Designing a minibinder against a Gordonia AbiEii/AbiGii toxin family nucleotidyl transferase

Target sequence: MFERLQHRSIEDLLVELDGERLRAAHCYFGGGTAMVMRFGEWRVSSDIDFMVSDWAGYKAIRAQIVERGIGVVGALDPLREVIADRYGIRTLVTSGTGPIKFEIVHEGRIAFDPPSQGDEVCGITTLSVGDMVASKLLANDDRWADRALFSRDVIDLAMLPADAAQWSAGRGKAVGAYGPSVDKNLARAVDDLLTRSEWLATCMRELQIETVTDENLRARLADLRAR

Starting binder, 89 residues: DELEDYYYNMPPEDRELFLDFLEDLDDDDLSWEEVEERFREWYRETPVNDDDEEFFQRELRRIRRILRRLYRHNRRRLLRILRRFRRRR

Backbone model:
Amino acid sequence: MFERLQHRSIEDLLVELDGERLRAAHCYFGGGTAMVMRFGEWRVSSDIDFMVSDWAGYKAIRAQIVERGIGVVGALDPLREVIADRYGIRTLVTSGTGPIKFEIVHEGRIAFDPPSQGDEVCGITTLSVGDMVASKLLANDDRWADRALFSRDVIDLAMLPADAAQWSAGRGKAVGAYGPSVDKNLARAVDDLLTRSEWLATCMRELQIETVTDENLRARLADLRAR
Amino acid sequence: DELEDYYYNMPPEDRELFLDFLEDLDDDDLSWEEVEERFREWYRETPVNDDDEEFFQRELRRIRRILRRLYRHNRRRLLRILRRFRRRR
């Protein structure tokens, strides 16, 4: 049972999806929403992001959606034209808490490992924790300095319960794709939050981080920095 | 905006090549056929290369609409956007 209404609305949509078709296409639920729904709702997250690294799998889903509509992946009610290209499929869908962004992203930078049996939420297969690490490290590298995002990527990395092996595997994939900037920009993103108390407070307020204290989040960020 | 969404939807290497394509469009005398030809060259040179002609035409129609809207306003708007993209790489 999810505490936040936004996450209950996401649950209602996830139960309408064809989880078996998505899993068979190697298309996994990712992004901040999959993380907060699996590991504790430390912040609000309302986008539904599916990710597929297998090019053939992505093209198959894309072709079906273009031919027959978004309904092939689930009983969704699109509010705008579905846009599909070589990088992704995007639309806006209705929910109990308003419009929700729905995306299926072709991940061409890293290859996902098959998730294990426990990598799921609401009957939908998610990225493995290692691949969540990888995808968020790449996102942080792309956008850590964008203040409109309120440091959500590095905060999610700090909250994600990755063990040492999962962290190492995910970091390895991210560094393989982007090189050493991944480590540098992670450190910068952490230091930005730890040295600027007003910025950390702003991020916590804007992301609705209410069940995790400033002290606890700082400790998690310091731990992330030390890895 | 739509150009920003298009740009940030692609991987960094594809973005670099896309910026080069946009800078090449800074010629006031280009016909739409010339723009399409240069777009096709970019599309086929990117690492995420999709050889499906139907999806090429979909992307072409989308980028054409975006570019026509930008050119209606003026070239200075496109140049400002290009400088912003270069700065944030």
């Amino acid at each position: 049972m999810f505490e936040r209404l936004q996450h209950r609305s996401i649950e209602d949509l996830l139960v309408e999806l064809d989880g078996e078709r998505l899993r068979a296409a190697h298309c996994y639920f990712g992004g901040g929403t999959a993380m907060v729904m699996r590991f504790g709702e430390w912040r609000v997250s309302s986008d539904i992001d599916f990710m597929v690294s297998d090019w053939a799998g992505y093209k198959a889903i894309r072709a079906q959606i273009v031919e027959r509509g978004i309904g092939v992946v689930g009983a969704l009610d699109p509010l705008r034209e579905v846009i599909a290209d070589r990088y992704g499929i995007r639309t806006l869908v209705t929910s109990g808490t308003g419009p929700i962004k729905f995306e299926i992203v072709h991940e061409g930078r890293i290859a996902f490992d098959p998730p294990s049996q426990g990598d799921e939420v609401c009957g939908i297969t998610t990225l493995s924790v290692g691949d969540m690490v990888a995808s968020k490290l790449l996102a942080n590298d792309d956008r850590w300095a964008d203040r409109a995002l309120f440091s959500r990527d590095v905060i999610d990395l700090a909250m994600l319960p990755a063990d040492a092996a999962q962290w190492s595997a995910g970091r390895g994939k991210a560094v393989g794709a982007y090189g050493p900037s991944v480590d540098k920009n992670l450190a910068r993103a952490v230091d930005d939050l730890l040295t600027r108390s007003e910025w950390l407070a702003t991020c916590m307020r804007e992301l609705q981080i209410e069940t995790v204290t400033d002290e606890n989040l700082r400790a998690r960020l310091a731990d992330l920095r030390a890895r | 905006d739509e150009l920003e969404d298009y740009y940030y939807n692609m991987p960094p290497e594809d973005r670099e090549l896309f910026l080069d394509f946009l800078e090449d469009l800074d010629d006031d005398d280009l016909s739409w056929e010339e723009v399409e030809e240069r777009f096709r060259e970019w599309y086929r040179e990117t690492p995420v290369n999709d050889d499906d002609e139907e999806f090429f035409q979909r992307e072409l129609r989308r980028i054409r609409r975006i570019l026509r809207r930008l050119y209606r306003h003026n070239r200075r708007r496109l140049l400002r956007i290009l400088r912003r993209f270069r700065r944030r790489r």

The site centres on a target loop carrying Asp85, Arg86 and Tyr87, flanked by strand residues Arg90 and Val105 and a helical patch of Trp55, Lys59, Arg62 and Val66. Structures and outcomes alike are computed, with nothing measured in a laboratory. Each variant is made from the current lead, initially the starting binder, and compared with it. All substitutions are in the binder.

1. Problem: Do Glu59Lys, Arg62Gln and Arg88Lys affect binding at all? Solution: Yes, they are predicted to weaken it greatly. In helix 4, binder Glu59 and Arg62 form salt bridges with target Arg86 and Asp85 respectively, while binder Arg88 in helix 5 pairs with target Asp146. The variant cannot be placed reliably, plausibly because reversing one charge and removing another spoils the match to the loop.

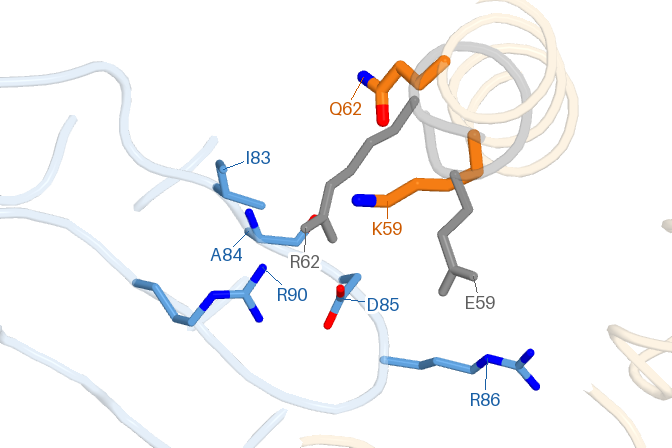
Glu59Lys and Arg62Gln overlaid on the lead's pose near target Asp85 and Arg86, with old side chains gray, new ones orange and target residues blue. Each close-up shows one of several predicted models, with close polar atoms joined by dashes; the text goes by what most predictions agree on, which may be fewer bonds.

2. Problem: Does the binder bind better with Asn9Ile and Phe39Tyr? Solution: No, predicted binding is worse. Binder position 9, in helix 1, trades a hydrogen bond to target Arg90 for packing against target Tyr87 and Val105. Position 39, in helix 3, has no lasting contact either way, but either substitution could be responsible.

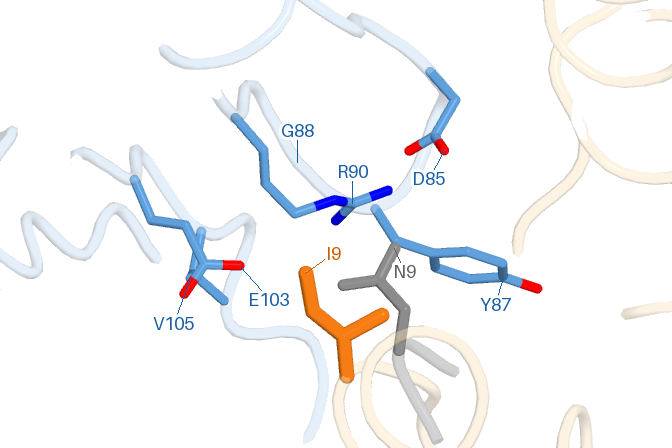
Asn9Ile beside target Tyr87, Arg90 and Val105.

3. Problem: Does the Asp5Glu, Val48Ser, Phe55Ala variant gain or lose affinity? Solution: It loses predicted affinity. Binder loop residue Val48 lies against target Arg86 and Tyr87, and Phe55 in helix 4 covers target Arg62 and Val66. Their smaller replacements keep none of this, and the binder docks differently. Position 5 makes no persistent contact in either design.

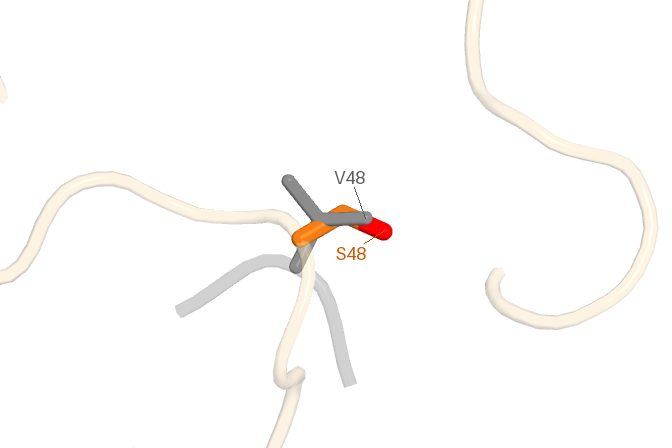
Val48Ser, with the old binder overlaid on the new pose.

4. Problem: With Asn9Ile and Thr46Ser, is binding tightened or loosened? Solution: Loosened, by the look of the prediction. Binder Ile9 rests against target Tyr87 and Arg90 but cannot make asparagine's hydrogen bond. Loop residue Ser46 retains a hydroxyl and the hydrogen bond to target Arg86, although binder Val48 and Asp50 stop packing against that arginine.

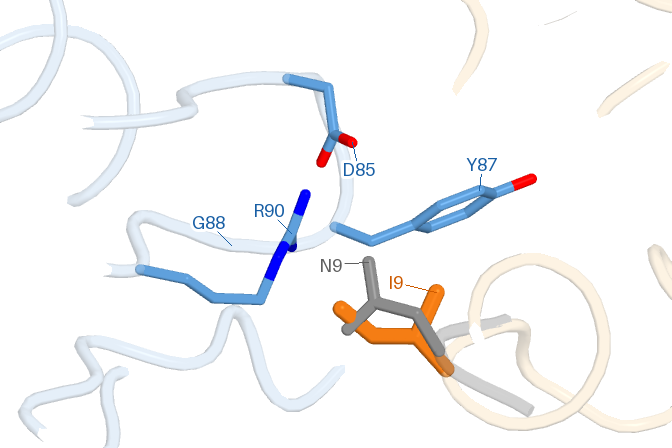
Asn9Ile near target Tyr87 and Arg90.

5. Problem: How do Thr46Ser, Phe55Ala and Leu82Ile alter the interaction? Solution: The modelled interaction is diminished. Binder Ser46 keeps its hydrogen bond and position 82 stays out of contact, but Ala55 only grazes target Arg62 and leaves Val66. The binder shifts, losing salt bridges to target Asp85 and Asp146, so the aromatic ring may help seat this lead.

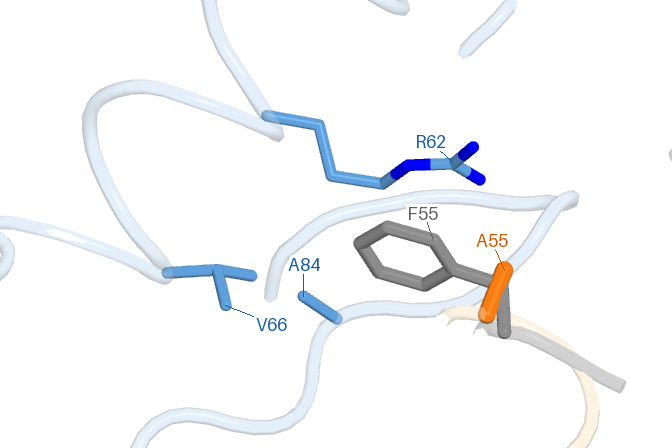
Phe55Ala beside target Arg62 and Val66.

6. Problem: Would Asn9Thr, Val48Glu and Glu59Val give a better binder? Solution: No, a far worse one is predicted. No dependable pose emerges, so the new contacts are unknown. Valine cannot reproduce binder Glu59's salt bridge to target Arg86, and Glu48 puts charge where a nonpolar side chain meets target Arg86 and Tyr87.

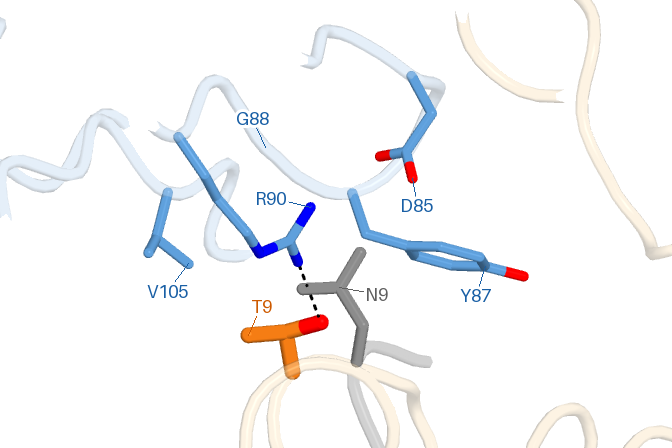
Asn9Thr near target Tyr87, Arg90 and Val105.

7. Problem: Do Asn9Ile and Val48Ser do anything to binding? Solution: Yes, they are expected to weaken it. Binder Ile9 nestles among target Tyr87, Arg90 and Val105. Ser48 preserves the backbone hydrogen bond to target Arg86 but gives up valine's packing, and binder Asp50 also comes off that arginine. These losses may outweigh the added contacts.

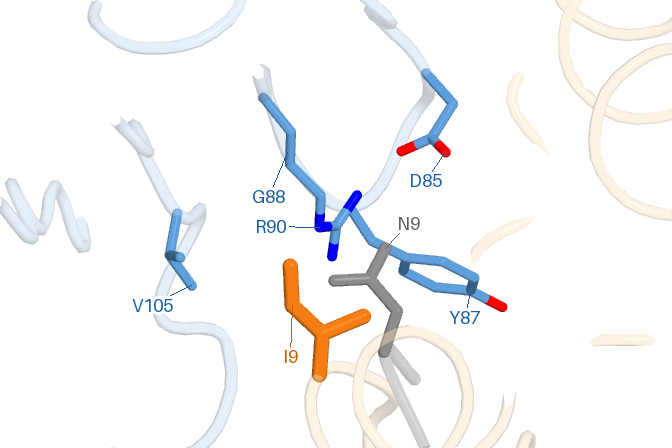
Asn9Ile with target Tyr87, Arg90 and Val105.

8. Problem: Is the target bound better with Asn9Ile, Val48Ser and Arg64Ile? Solution: Yes, predicted binding is better, and this becomes the current lead. Binder Ile9 packs as in variant 7, Ser48 and Tyr6 lean on target Tyr87, and binder Arg15 pairs with target Asp142. Only Arg64Ile separates the two variants, so it makes the difference here. Neither residue at this helix 4 position holds a target contact, suggesting an indirect effect.

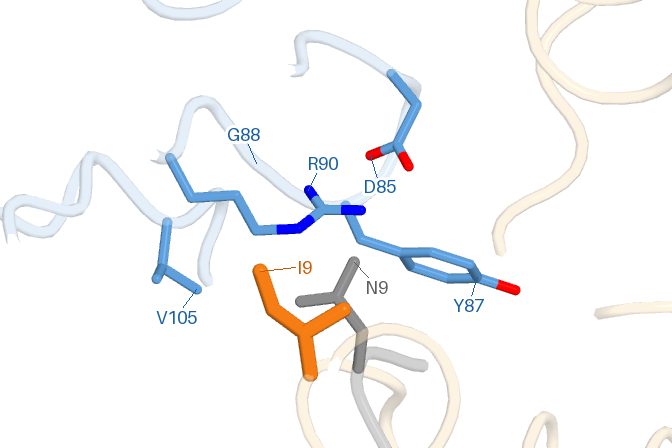
Asn9Ile among target Tyr87, Gly88, Arg90 and Val105.

9. Problem: Is affinity gained or lost with Ile9Gly, Pro11Ser and Phe55Glu? Solution: Much of the predicted affinity is lost. In the lead, binder Ile9 and loop residue Pro11 press against target Tyr87, while binder Phe55 covers target Arg62 and Val66. The variant has no trustworthy pose, perhaps because it strips nonpolar surface from both patches together.

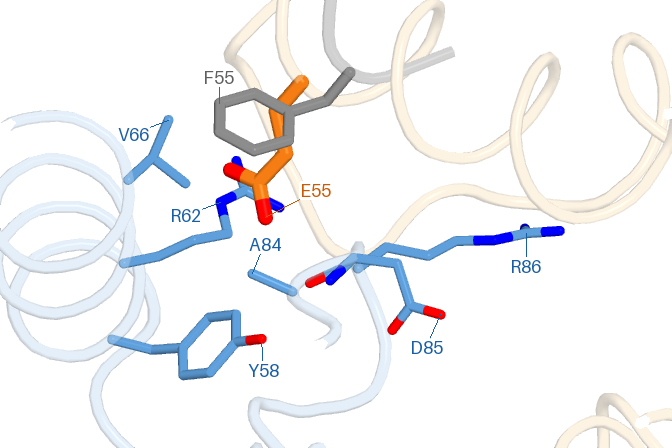
Phe55Glu overlaid on the lead's pose near target Arg62 and Val66.

10. Problem: Do Asn49Gly and His73Tyr tighten or loosen binding? Solution: They tighten it, as modelled, and both join the current lead. Binder Asn49 only brushes target Arg86, whereas Gly49 makes a backbone hydrogen bond to it, and binder Tyr43 gains one too. Glycine's flexibility may let the loop fit around the arginine, though Tyr73 in helix 4, without a lasting contact, could contribute indirectly.

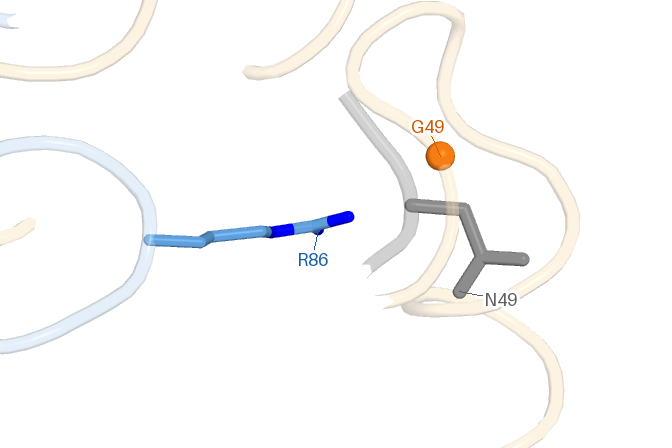
Asn49Gly beside target Arg86.

11. Problem: How does the interaction change with Glu23Asp, Asp26Glu and Thr46Ser? Solution: The computed interaction is diminished. Both helix 2 positions remain off the interface, and binder Ser46 still hydrogen-bonds to target Arg86. Binder Ser48 loses its packing on that arginine and Asp52 its salt bridge to target Lys59, though why such conservative substitutions do this is unclear.

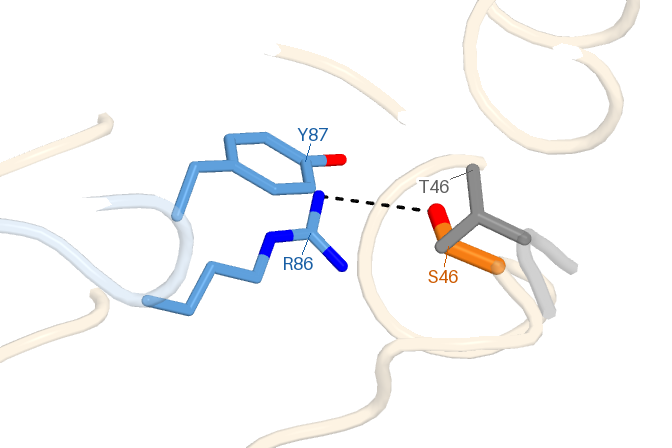
Thr46Ser beside target Arg86 and Tyr87.

12. Problem: Would ordering Asp24Glu, Thr46Ser and Phe56Arg give a better binder? Solution: Yes, a better one is predicted, and it becomes the current lead. Positions 24 (helix 2) and 56 (helix 4) lack stable target contacts before and after, and Ser46 keeps threonine's hydrogen bond. Binder Glu59 gains packing against target Arg86 while other contacts there disappear, leaving the improvement unexplained.

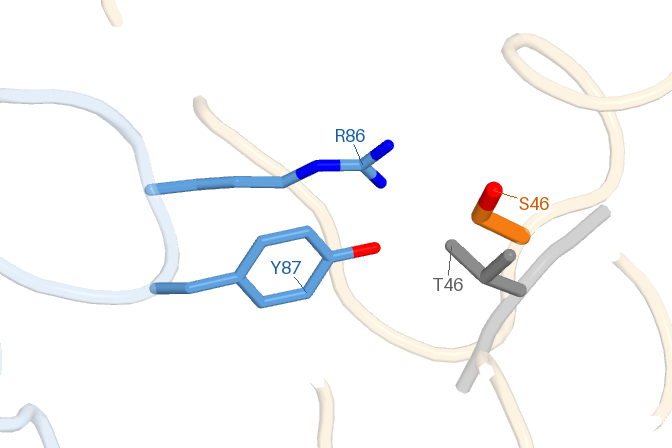
Thr46Ser near target Arg86 and Tyr87.

13. Problem: Do Tyr6Phe and Glu59Pro have any effect on binding? Solution: Yes, predicted binding weakens sharply. Binder Tyr6 in helix 1 hydrogen-bonds to target Arg86, and Glu59 forms a salt bridge with it. Phenylalanine lacks the hydroxyl, while proline removes the charge and may distort helix 4. With no reliable pose, these remain inferences.

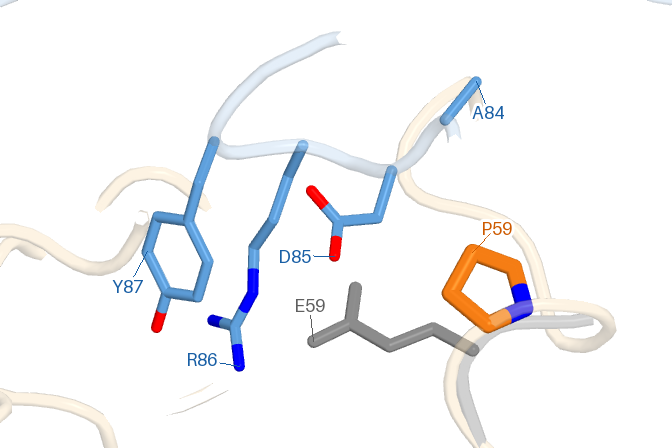
Glu59Pro overlaid on the lead's pose near target Asp85 and Arg86.

14. Problem: Does the binder bind better with Glu23Asp and Asp28Gln? Solution: No, predicted binding is about the same, and the lead stands. These positions, in helix 2 and the following loop, do not steadily engage the target in either form, which probably explains the tolerance.

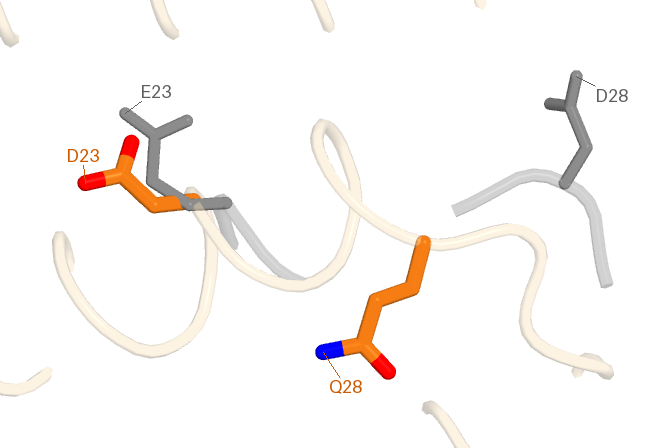
Glu23Asp and Asp28Gln on the binder.

15. Problem: Does the Asp5Glu, Phe55Ala variant gain or lose affinity? Solution: Neither; predicted affinity is roughly conserved, and the lead is kept. Binder Ala55 gives up the ring's packing on target Arg62 and Val66, while the longer Glu5 in helix 1 turns a glancing contact with target Arg80 into a salt bridge. This bridge, and another from binder Asp52 to target Arg62, may compensate.

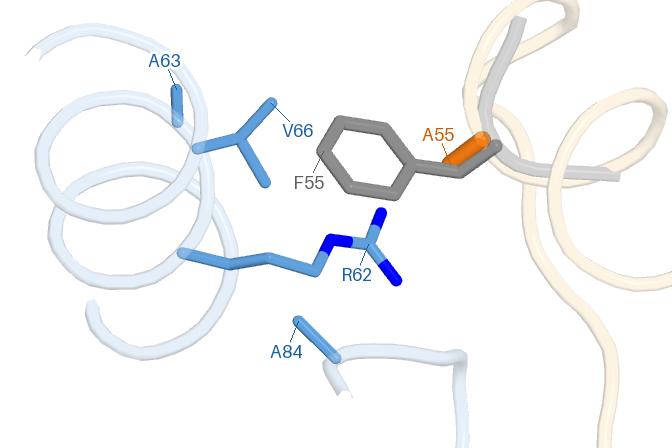
Phe55Ala near target Arg62, Ala63 and Val66.

The best design is variant 12, predicted to bind far better than the start. It carries Asn9Ile, Asp24Glu, Thr46Ser, Val48Ser, Asn49Gly, Phe56Arg, Arg64Ile and His73Tyr.

Final sequence: DELEDYYYIMPPEDRELFLDFLEELDDDDLSWEEVEERFREWYRESPSGDDDEEFRQRELRRIIRILRRLYRYNRRRLLRILRRFRRRR

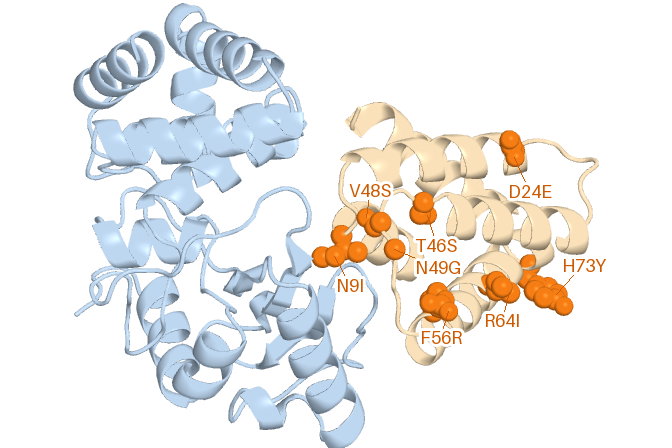
The final complex, with the target pale blue, the binder pale orange and side chains that differ from the start as orange spheres.

The predictions favor a binder that surrounds target Arg86 and Tyr87. Binder Tyr6, Ile9, Met10 and Pro11 give the tyrosine nonpolar packing, and Asp14 adds a hydrogen bond. The arginine takes an acid at binder position 59, hydroxyl-bearing residues at 6 and 46, and backbone from the loop around 48. Binder Asp50 and Asp51 pair with target Arg62 and Lys59, and binder Arg88 with target Asp146. A ring at binder position 55 suits the helical patch, although alanine is tolerated in one combination.

The predictions disfavor replacing binder Glu59 or stripping positions 9, 11 and 55 together: every such variant fares far worse, though none isolates a single substitution. They also favor judging substitutions in combination, since Ile9 and Ser48 come out ahead only once Ile64, which has no stable target contact, accompanies them.